Biochemist: Our target is an HTH AraC/XylS-type domain-containing protein from Actinomycetes: MSIARHRQTRPDTAETSGAAELSASETAAEQAARLLTEAPERDWRLRDLAALVHLSVSQLGRVFAQRFGMPPMRYLAHVRARRLAELLVETDLPIGVAMSRVGWHSRGHAARQFTAIVGVSPSNYRRTAVDRTICSETNTRSSASPGSPATRPGAP

The starting binder is a nanobody: QVQLVESGGGLVQAGDSLRVSCAGSGFAFELMGMGWFRQAPGKEREFVASINIVGLTNYADSVRGRFTISRDNAESMMYLQMNSLKPEDTAVYYCAAATEISSGRLGESDVDYWGQGTQVTVSS

Backbone model:
Amino acid sequence: MSIARHRQTRPDTAETSGAAELSASETAAEQAARLLTEAPERDWRLRDLAALVHLSVSQLGRVFAQRFGMPPMRYLAHVRARRLAELLVETDLPIGVAMSRVGWHSRGHAARQFTAIVGVSPSNYRRTAVDRTICSETNTRSSASPGSPATRPGAP
Amino acid sequence: QVQLVESGGGLVQAGDSLRVSCAGSGFAFELMGMGWFRQAPGKEREFVASINIVGLTNYADSVRGRFTISRDNAESMMYLQMNSLKPEDTAVYYCAAATEISSGRLGESDVDYWGQGTQVTVSS
């Protein structure tokens, strides 16, 4: 064994230009994440995502989790959950319609996924988001002093 | 690989303010629930605050109204602003990250990744 050979920090040969360590190139994991983020409503299958980025399913799972800290289909669920949360606050769409808009076909499955990720049900999220907005607008800002920073972390 | 690195701890006097920070790298920061736990000497680690991927926050009763959690997804940073500090707030403060939340806030068993902690000491 030799750490230098494993290190073969140069086995990163140009032969993997598709996974090009080249600074301008997007890795397969990053390409997969972009695909999921751009079209979360699409009926993604793990095998189809892997094929699009030219990896096996097992290879995609490994490199994706290494890069993003979660498997691809869980990443997709998180993207869908954020998009659903936005729809629930920004629109009056029925919850089932909003779920369909982000690519969730089963209301029960969607509710379980959203709740696991966000910590509250879709209906409670909508209700509490409205309550928090009303409280934030009416209570804290007009008399605000730095002493009690319970302001909802906004923003970015 | 996932890394969470806390900073900003220190020694302060009761009534002072202090801000601790957590830098995240090696994961999709904006898609992770984040939080702070603390452990005082001889005590079990306890929940302090959490903020989920949609910005909903939760606080332990002992810090509500005094502490504020926030996140900056563009910079992959999470913060805990601690005001009106008391000697009982003395602890090591840990950054935590999780993909799922099982109880409406970040439970210790939900945590997938821990930082190494930063010491906060509040003297009388």

How does it sit?

Structural biologist: All structures and outcomes here are computed predictions, untested by experiment. Numbering runs sequentially along each chain. In CDR1, Ala28 makes a backbone hydrogen bond with target Phe68, and Leu31 rests against target Tyr75 and His78. In CDR2, Asn52 hydrogen-bonds to the backbone of target Val118, while Ile53, Val54 and Leu56 cover a patch including target Ile117 and Tyr125. In CDR3, Thr99 hydrogen-bonds to target Arg74 and His78, and Glu100 and Ile101 meet target Ala116.

Biochemist: What happens in the first trial, with A28L, L31N and N52D?

Structural biologist: A large predicted loss. The binder has no reliable placement, so its new contacts are unknown. Polar asparagine may suit target Tyr75 and His78 poorly, but any of the substitutions could be responsible.

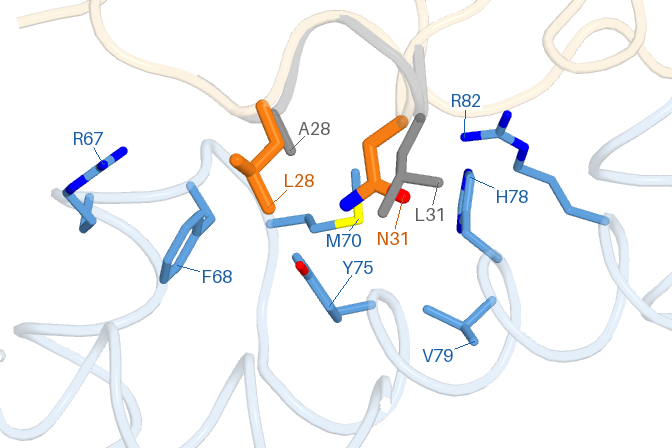
L31N and A28L are laid onto the earlier pose near target Phe68, Tyr75 and His78, with old side chains gray, new ones orange and target residues blue. Here and below, any dashes link polar atoms that lie close in one sampled model; the text goes by what most predictions agree on, which may be fewer bonds.

Biochemist: What about M32I, G55D and L56A?

Structural biologist: That is a predicted loss. Binder Ile32 lies more fully against target Met70, but Ala56 gives up leucine's contacts with target Tyr125 and Arg132, and binder Val54 leaves target Val118. Shortening the leucine plausibly costs useful packing.

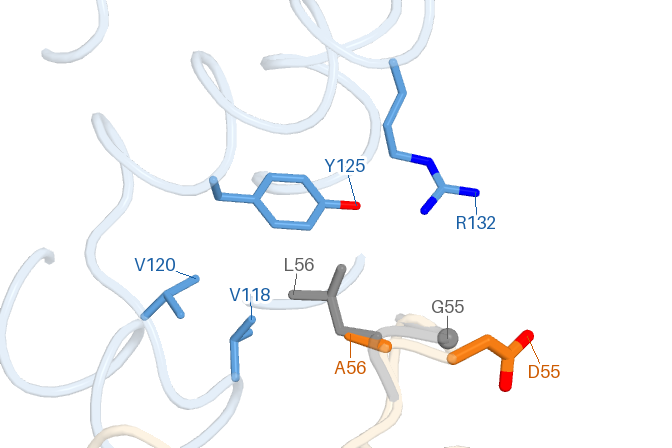
L56A and G55D appear with target Val118, Tyr125 and Arg132.

Biochemist: And G55D paired with R105E?

Structural biologist: A predicted gain makes this the running best. Neither position contacts the target consistently, before or after, and binder Val54 again leaves target Val118. The binder becomes more negative, but the contacts don't explain the gain.

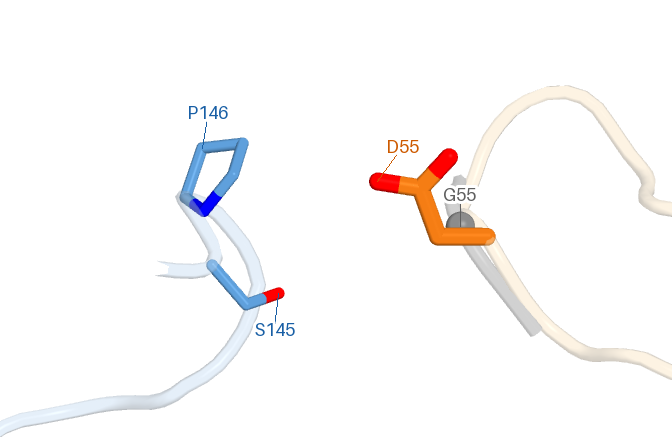
G55D is shown with target Ser145 and Pro146.

Biochemist: From there, what do G26S and L56G do?

Structural biologist: They bring a large predicted loss. Binder Ser26, like glycine, only grazes the target, and binder Phe27 gains contact with target Phe68. Gly56, however, has no side chain to cover target Tyr125, again suggesting that leucine's packing matters.

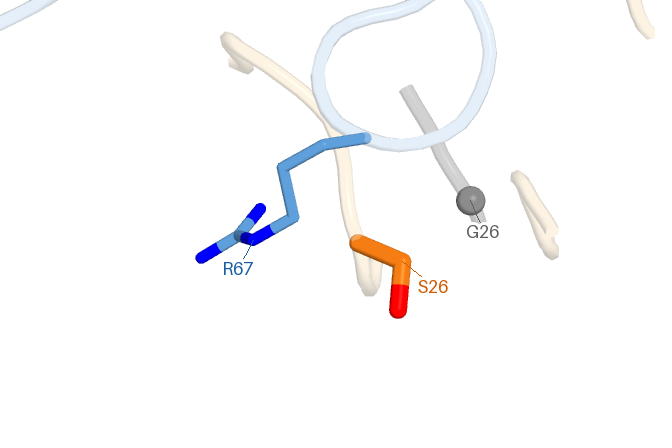
G26S is shown with target Arg67.

Biochemist: How does I101T fare alone?

Structural biologist: It gives a predicted loss. The backbone hydrogen bond with target Ala116 survives, so the contacts offer no explanation. Perhaps this spot prefers a more hydrophobic side chain.

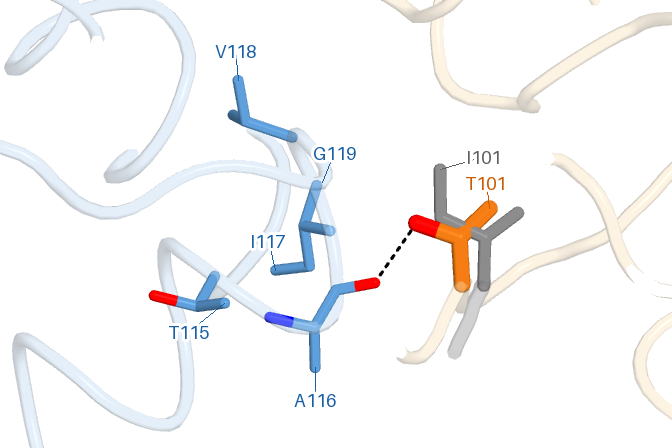
I101T appears with target Thr115 through Gly119.

Biochemist: And E100F?

Structural biologist: Also a predicted loss. Glutamate lies against target Ala116, whereas the ring reaches target Arg74 and Ile117 too. The binder shifts, so the broader contact may come at a cost to the overall fit.

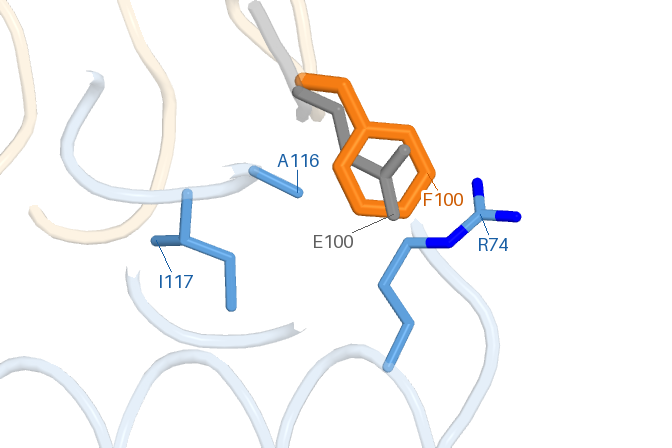
E100F is drawn with target Arg74, Ala116 and Ile117.

Biochemist: What comes of I53Y, V54W and I101V?

Structural biologist: The predicted loss is large, with no dependable pose. Binder Ile53 and Val54 normally meet target Ile117 and Tyr125. Bulky aromatics might overcrowd that patch, though their effect can't be separated from that of I101V.

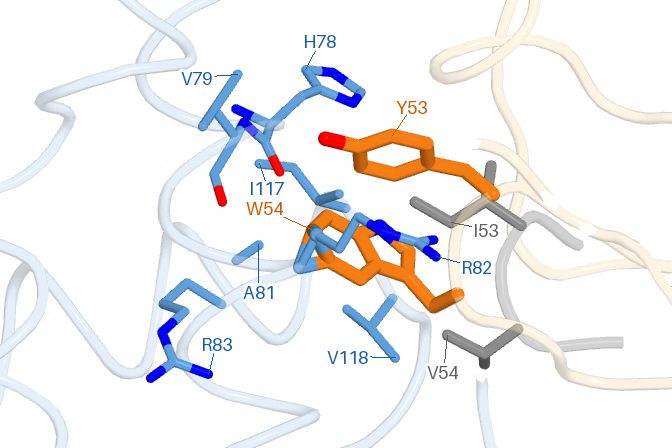
V54W and I53Y appear with target Arg82, Ile117 and Val118.

Biochemist: How about F27W, E30K and I101L?

Structural biologist: Another large predicted loss. Binder Trp27 settles against target Phe68, Lys30's backbone bonds to target Arg82, and Leu101 keeps the bond to target Ala116. But the binder moves, losing Ala28's bond to target Phe68 and CDR3 packing against target Arg74 and Ala116. The new contacts apparently don't compensate.

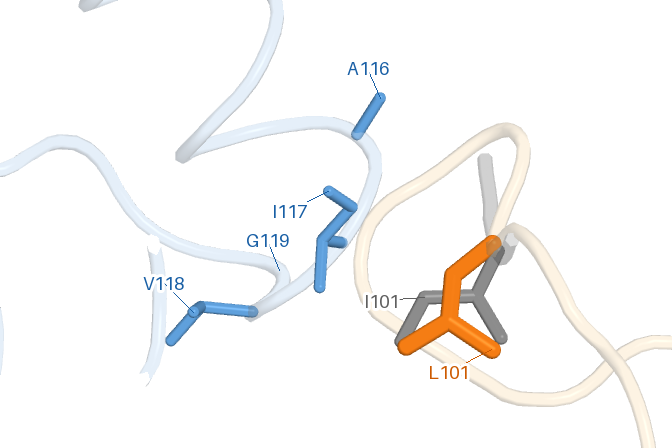
I101L is shown with target Ala116 through Gly119.

Biochemist: What do T99N and S103G give?

Structural biologist: A predicted loss. Binder Asn99 keeps the backbone bond to target His78 but lacks threonine's hydrogen bond to target Arg74 and contact with Met70. Binder position 103 makes no lasting contact either way, so T99N seems the likelier cause.

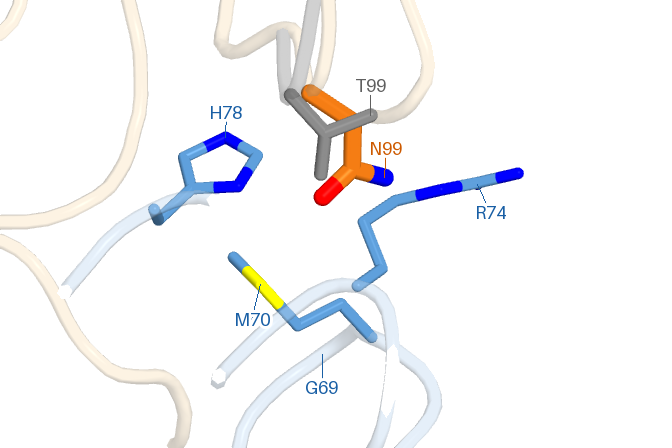
T99N appears with target Met70, Arg74 and His78.

Biochemist: And M32F by itself?

Structural biologist: This is a predicted gain, and it joins G55D and R105E in the running best. Methionine contacts target Met70, while phenylalanine covers target Gly69 as well. A flat, rigid ring probably fits well over the backbone that glycine leaves exposed.

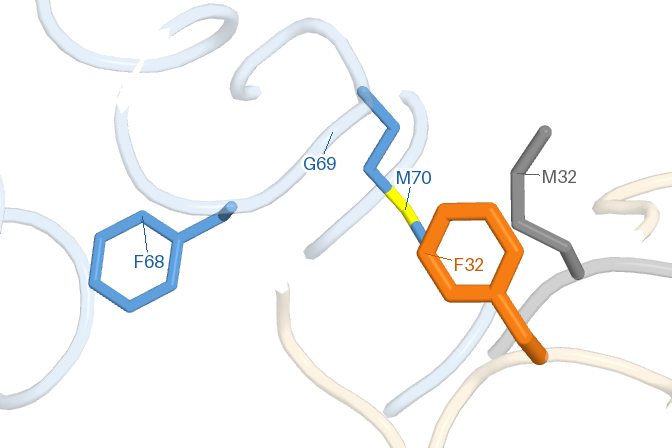
M32F is drawn with target Phe68, Gly69 and Met70.

Biochemist: What happens with T57Y, T99Q and E100F together?

Structural biologist: They yield a predicted gain, and all are carried forward. Binder Gln99 retains threonine's hydrogen bonds to target Arg74 and His78 and its contact with Met70. Binder Phe100 extends beyond target Ala116 to Arg74, His78 and Ile117, while binder Tyr57 newly brushes target Ser142 and Thr151. The pose adjusts, bringing binder Val54 against target Ala85 and binder Ile101 against target Gly119. Since E100F alone loses ground earlier, its value seems to depend on the surrounding residues.

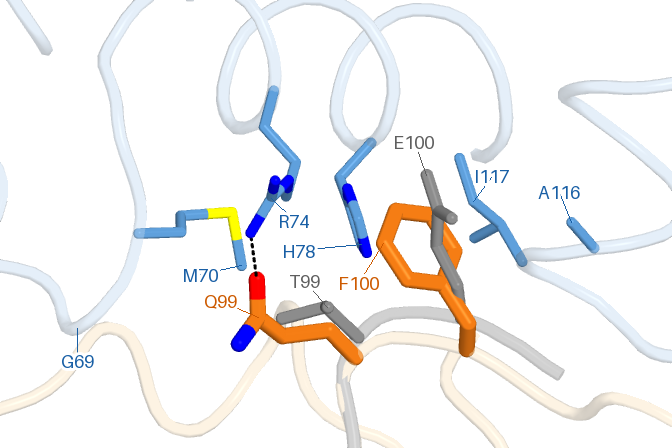
T99Q and E100F appear with target Met70, Arg74, His78 and Ile117.

Biochemist: What about D55F and G104R?

Structural biologist: The prediction is essentially unchanged, so the running best stays. Binder position 55 still has no stable contact, and Arg104 only skims target Gly119, as glycine does. Both appear peripheral.

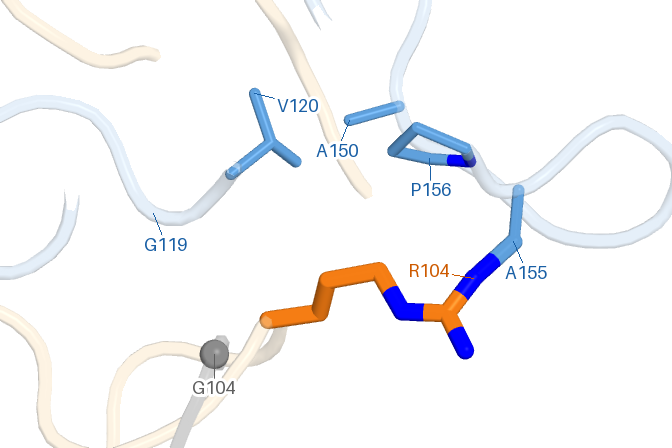
G104R is shown with target Gly119 and Val120.

Biochemist: And G26I with V54L?

Structural biologist: The pair produces a predicted loss. Binder Leu54 adds target Arg82 and Val118 to valine's contacts, while binder Ile26 merely grazes target Phe68. Binder Phe27 gains packing, but Ala28 loses its bond to target Phe68 and Ile101 leaves target Gly119. Those losses may outweigh the additions.

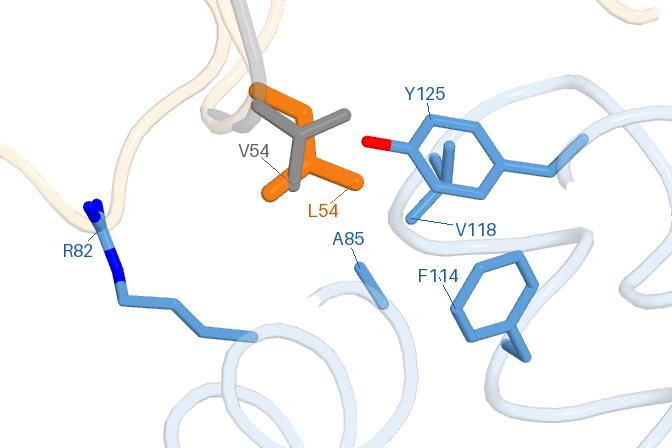
V54L appears with target Arg82, Ala85, Val118 and Tyr125.

Biochemist: How do I53W, L56Y and Y59H fare?

Structural biologist: They cause a large predicted loss, leaving the binder's placement uncertain. Binder Tyr59 has no regular contact to lose, whereas Ile53 and Leu56 sit against target Ile117 and Tyr125. Oversized rings there are a plausible, unproven cause.

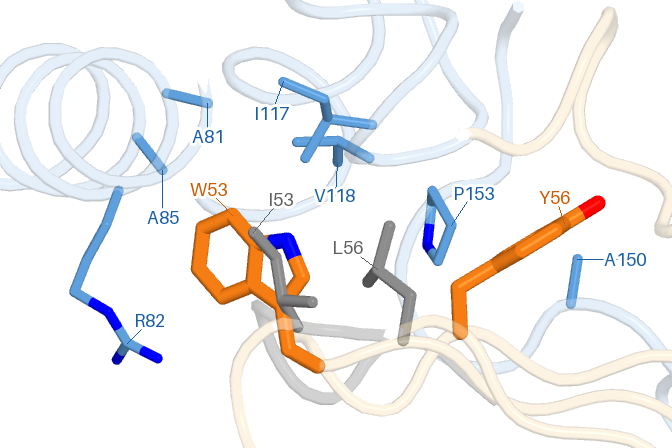
L56Y and I53W are drawn with target Arg82, Ala85, Ile117 and Val118.

Biochemist: What if Y57T and F100E restore those starting residues?

Structural biologist: The result is a predicted loss. Binder Thr57 drops tyrosine's light contacts, and Glu100 retains only target Ala116. This suggests Gln99 doesn't account for the earlier gain alone, though the reversions aren't separated.

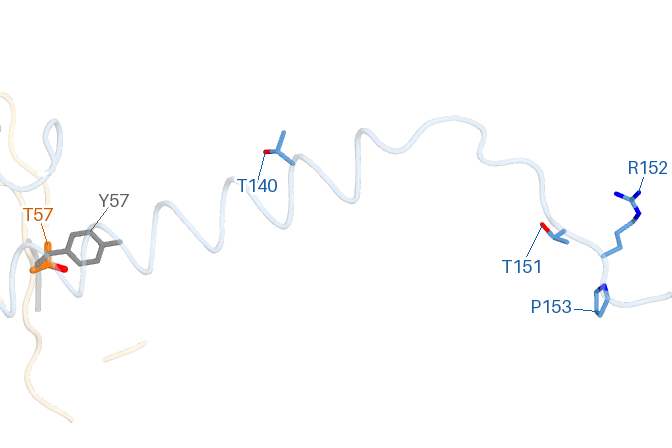
Y57T is shown with target Thr140, Thr151, Arg152 and Pro153.

Biochemist: And F100M?

Structural biologist: It is predicted to be about level, so Phe100 stays. Despite a shifted pose, methionine reaches the same target residues: Arg74, His78, Ala116 and Ile117. Hydrophobic reach may matter more here than aromaticity.

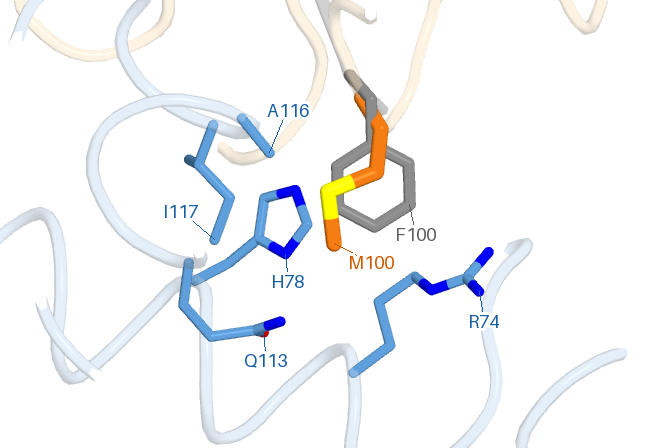
F100M appears with target Arg74, His78, Ala116 and Ile117.

Biochemist: Which design is best overall?

Structural biologist: The one carrying M32F, G55D, T57Y, T99Q, E100F and R105E, a large predicted gain over the start, with a confidently modelled interface: QVQLVESGGGLVQAGDSLRVSCAGSGFAFELFGMGWFRQAPGKEREFVASINIVDLYNYADSVRGRFTISRDNAESMMYLQMNSLKPEDTAVYYCAAAQFISSGELGESDVDYWGQGTQVTVSS

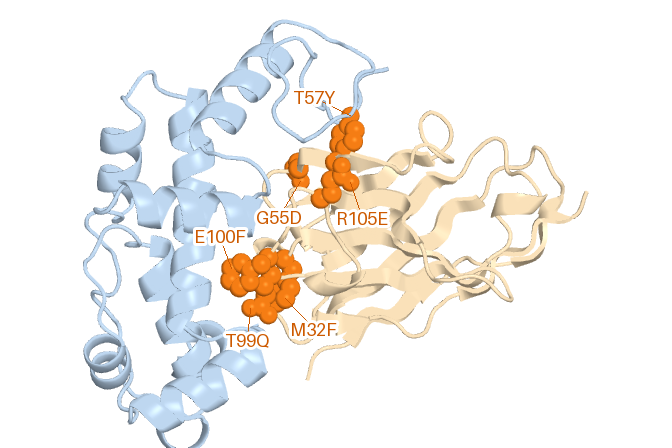
The final complex shows the target in pale blue and the binder in pale orange, with substituted side chains as orange spheres.

Biochemist: So what does this target want from a binder?

Structural biologist: The predictions favor hydrophobic packing around preserved hydrogen bonds. In CDR1, that means Ala28 bonded to the backbone of target Phe68, Leu31 against target Tyr75 and His78, and Phe32 over target Gly69 and Met70, the only gain traced to one substitution. In CDR2, they favor Asn52 bonded to target Val118, with moderately sized aliphatic residues at 53, 54 and 56 against target Ile117, Ala85 and Tyr125.

In CDR3, they favor glutamine or threonine at 99, bonding to target Arg74, and isoleucine at 101 beside target Ala116. Alongside binder Phe32, Tyr57 and Gln99, position 100 accepts phenylalanine or methionine.

They disfavor shrinking binder Leu56, loading CDR2's contact positions with large aromatics, and trading the backbone bond to target Phe68 for extra packing, although those warnings all come from combined substitutions.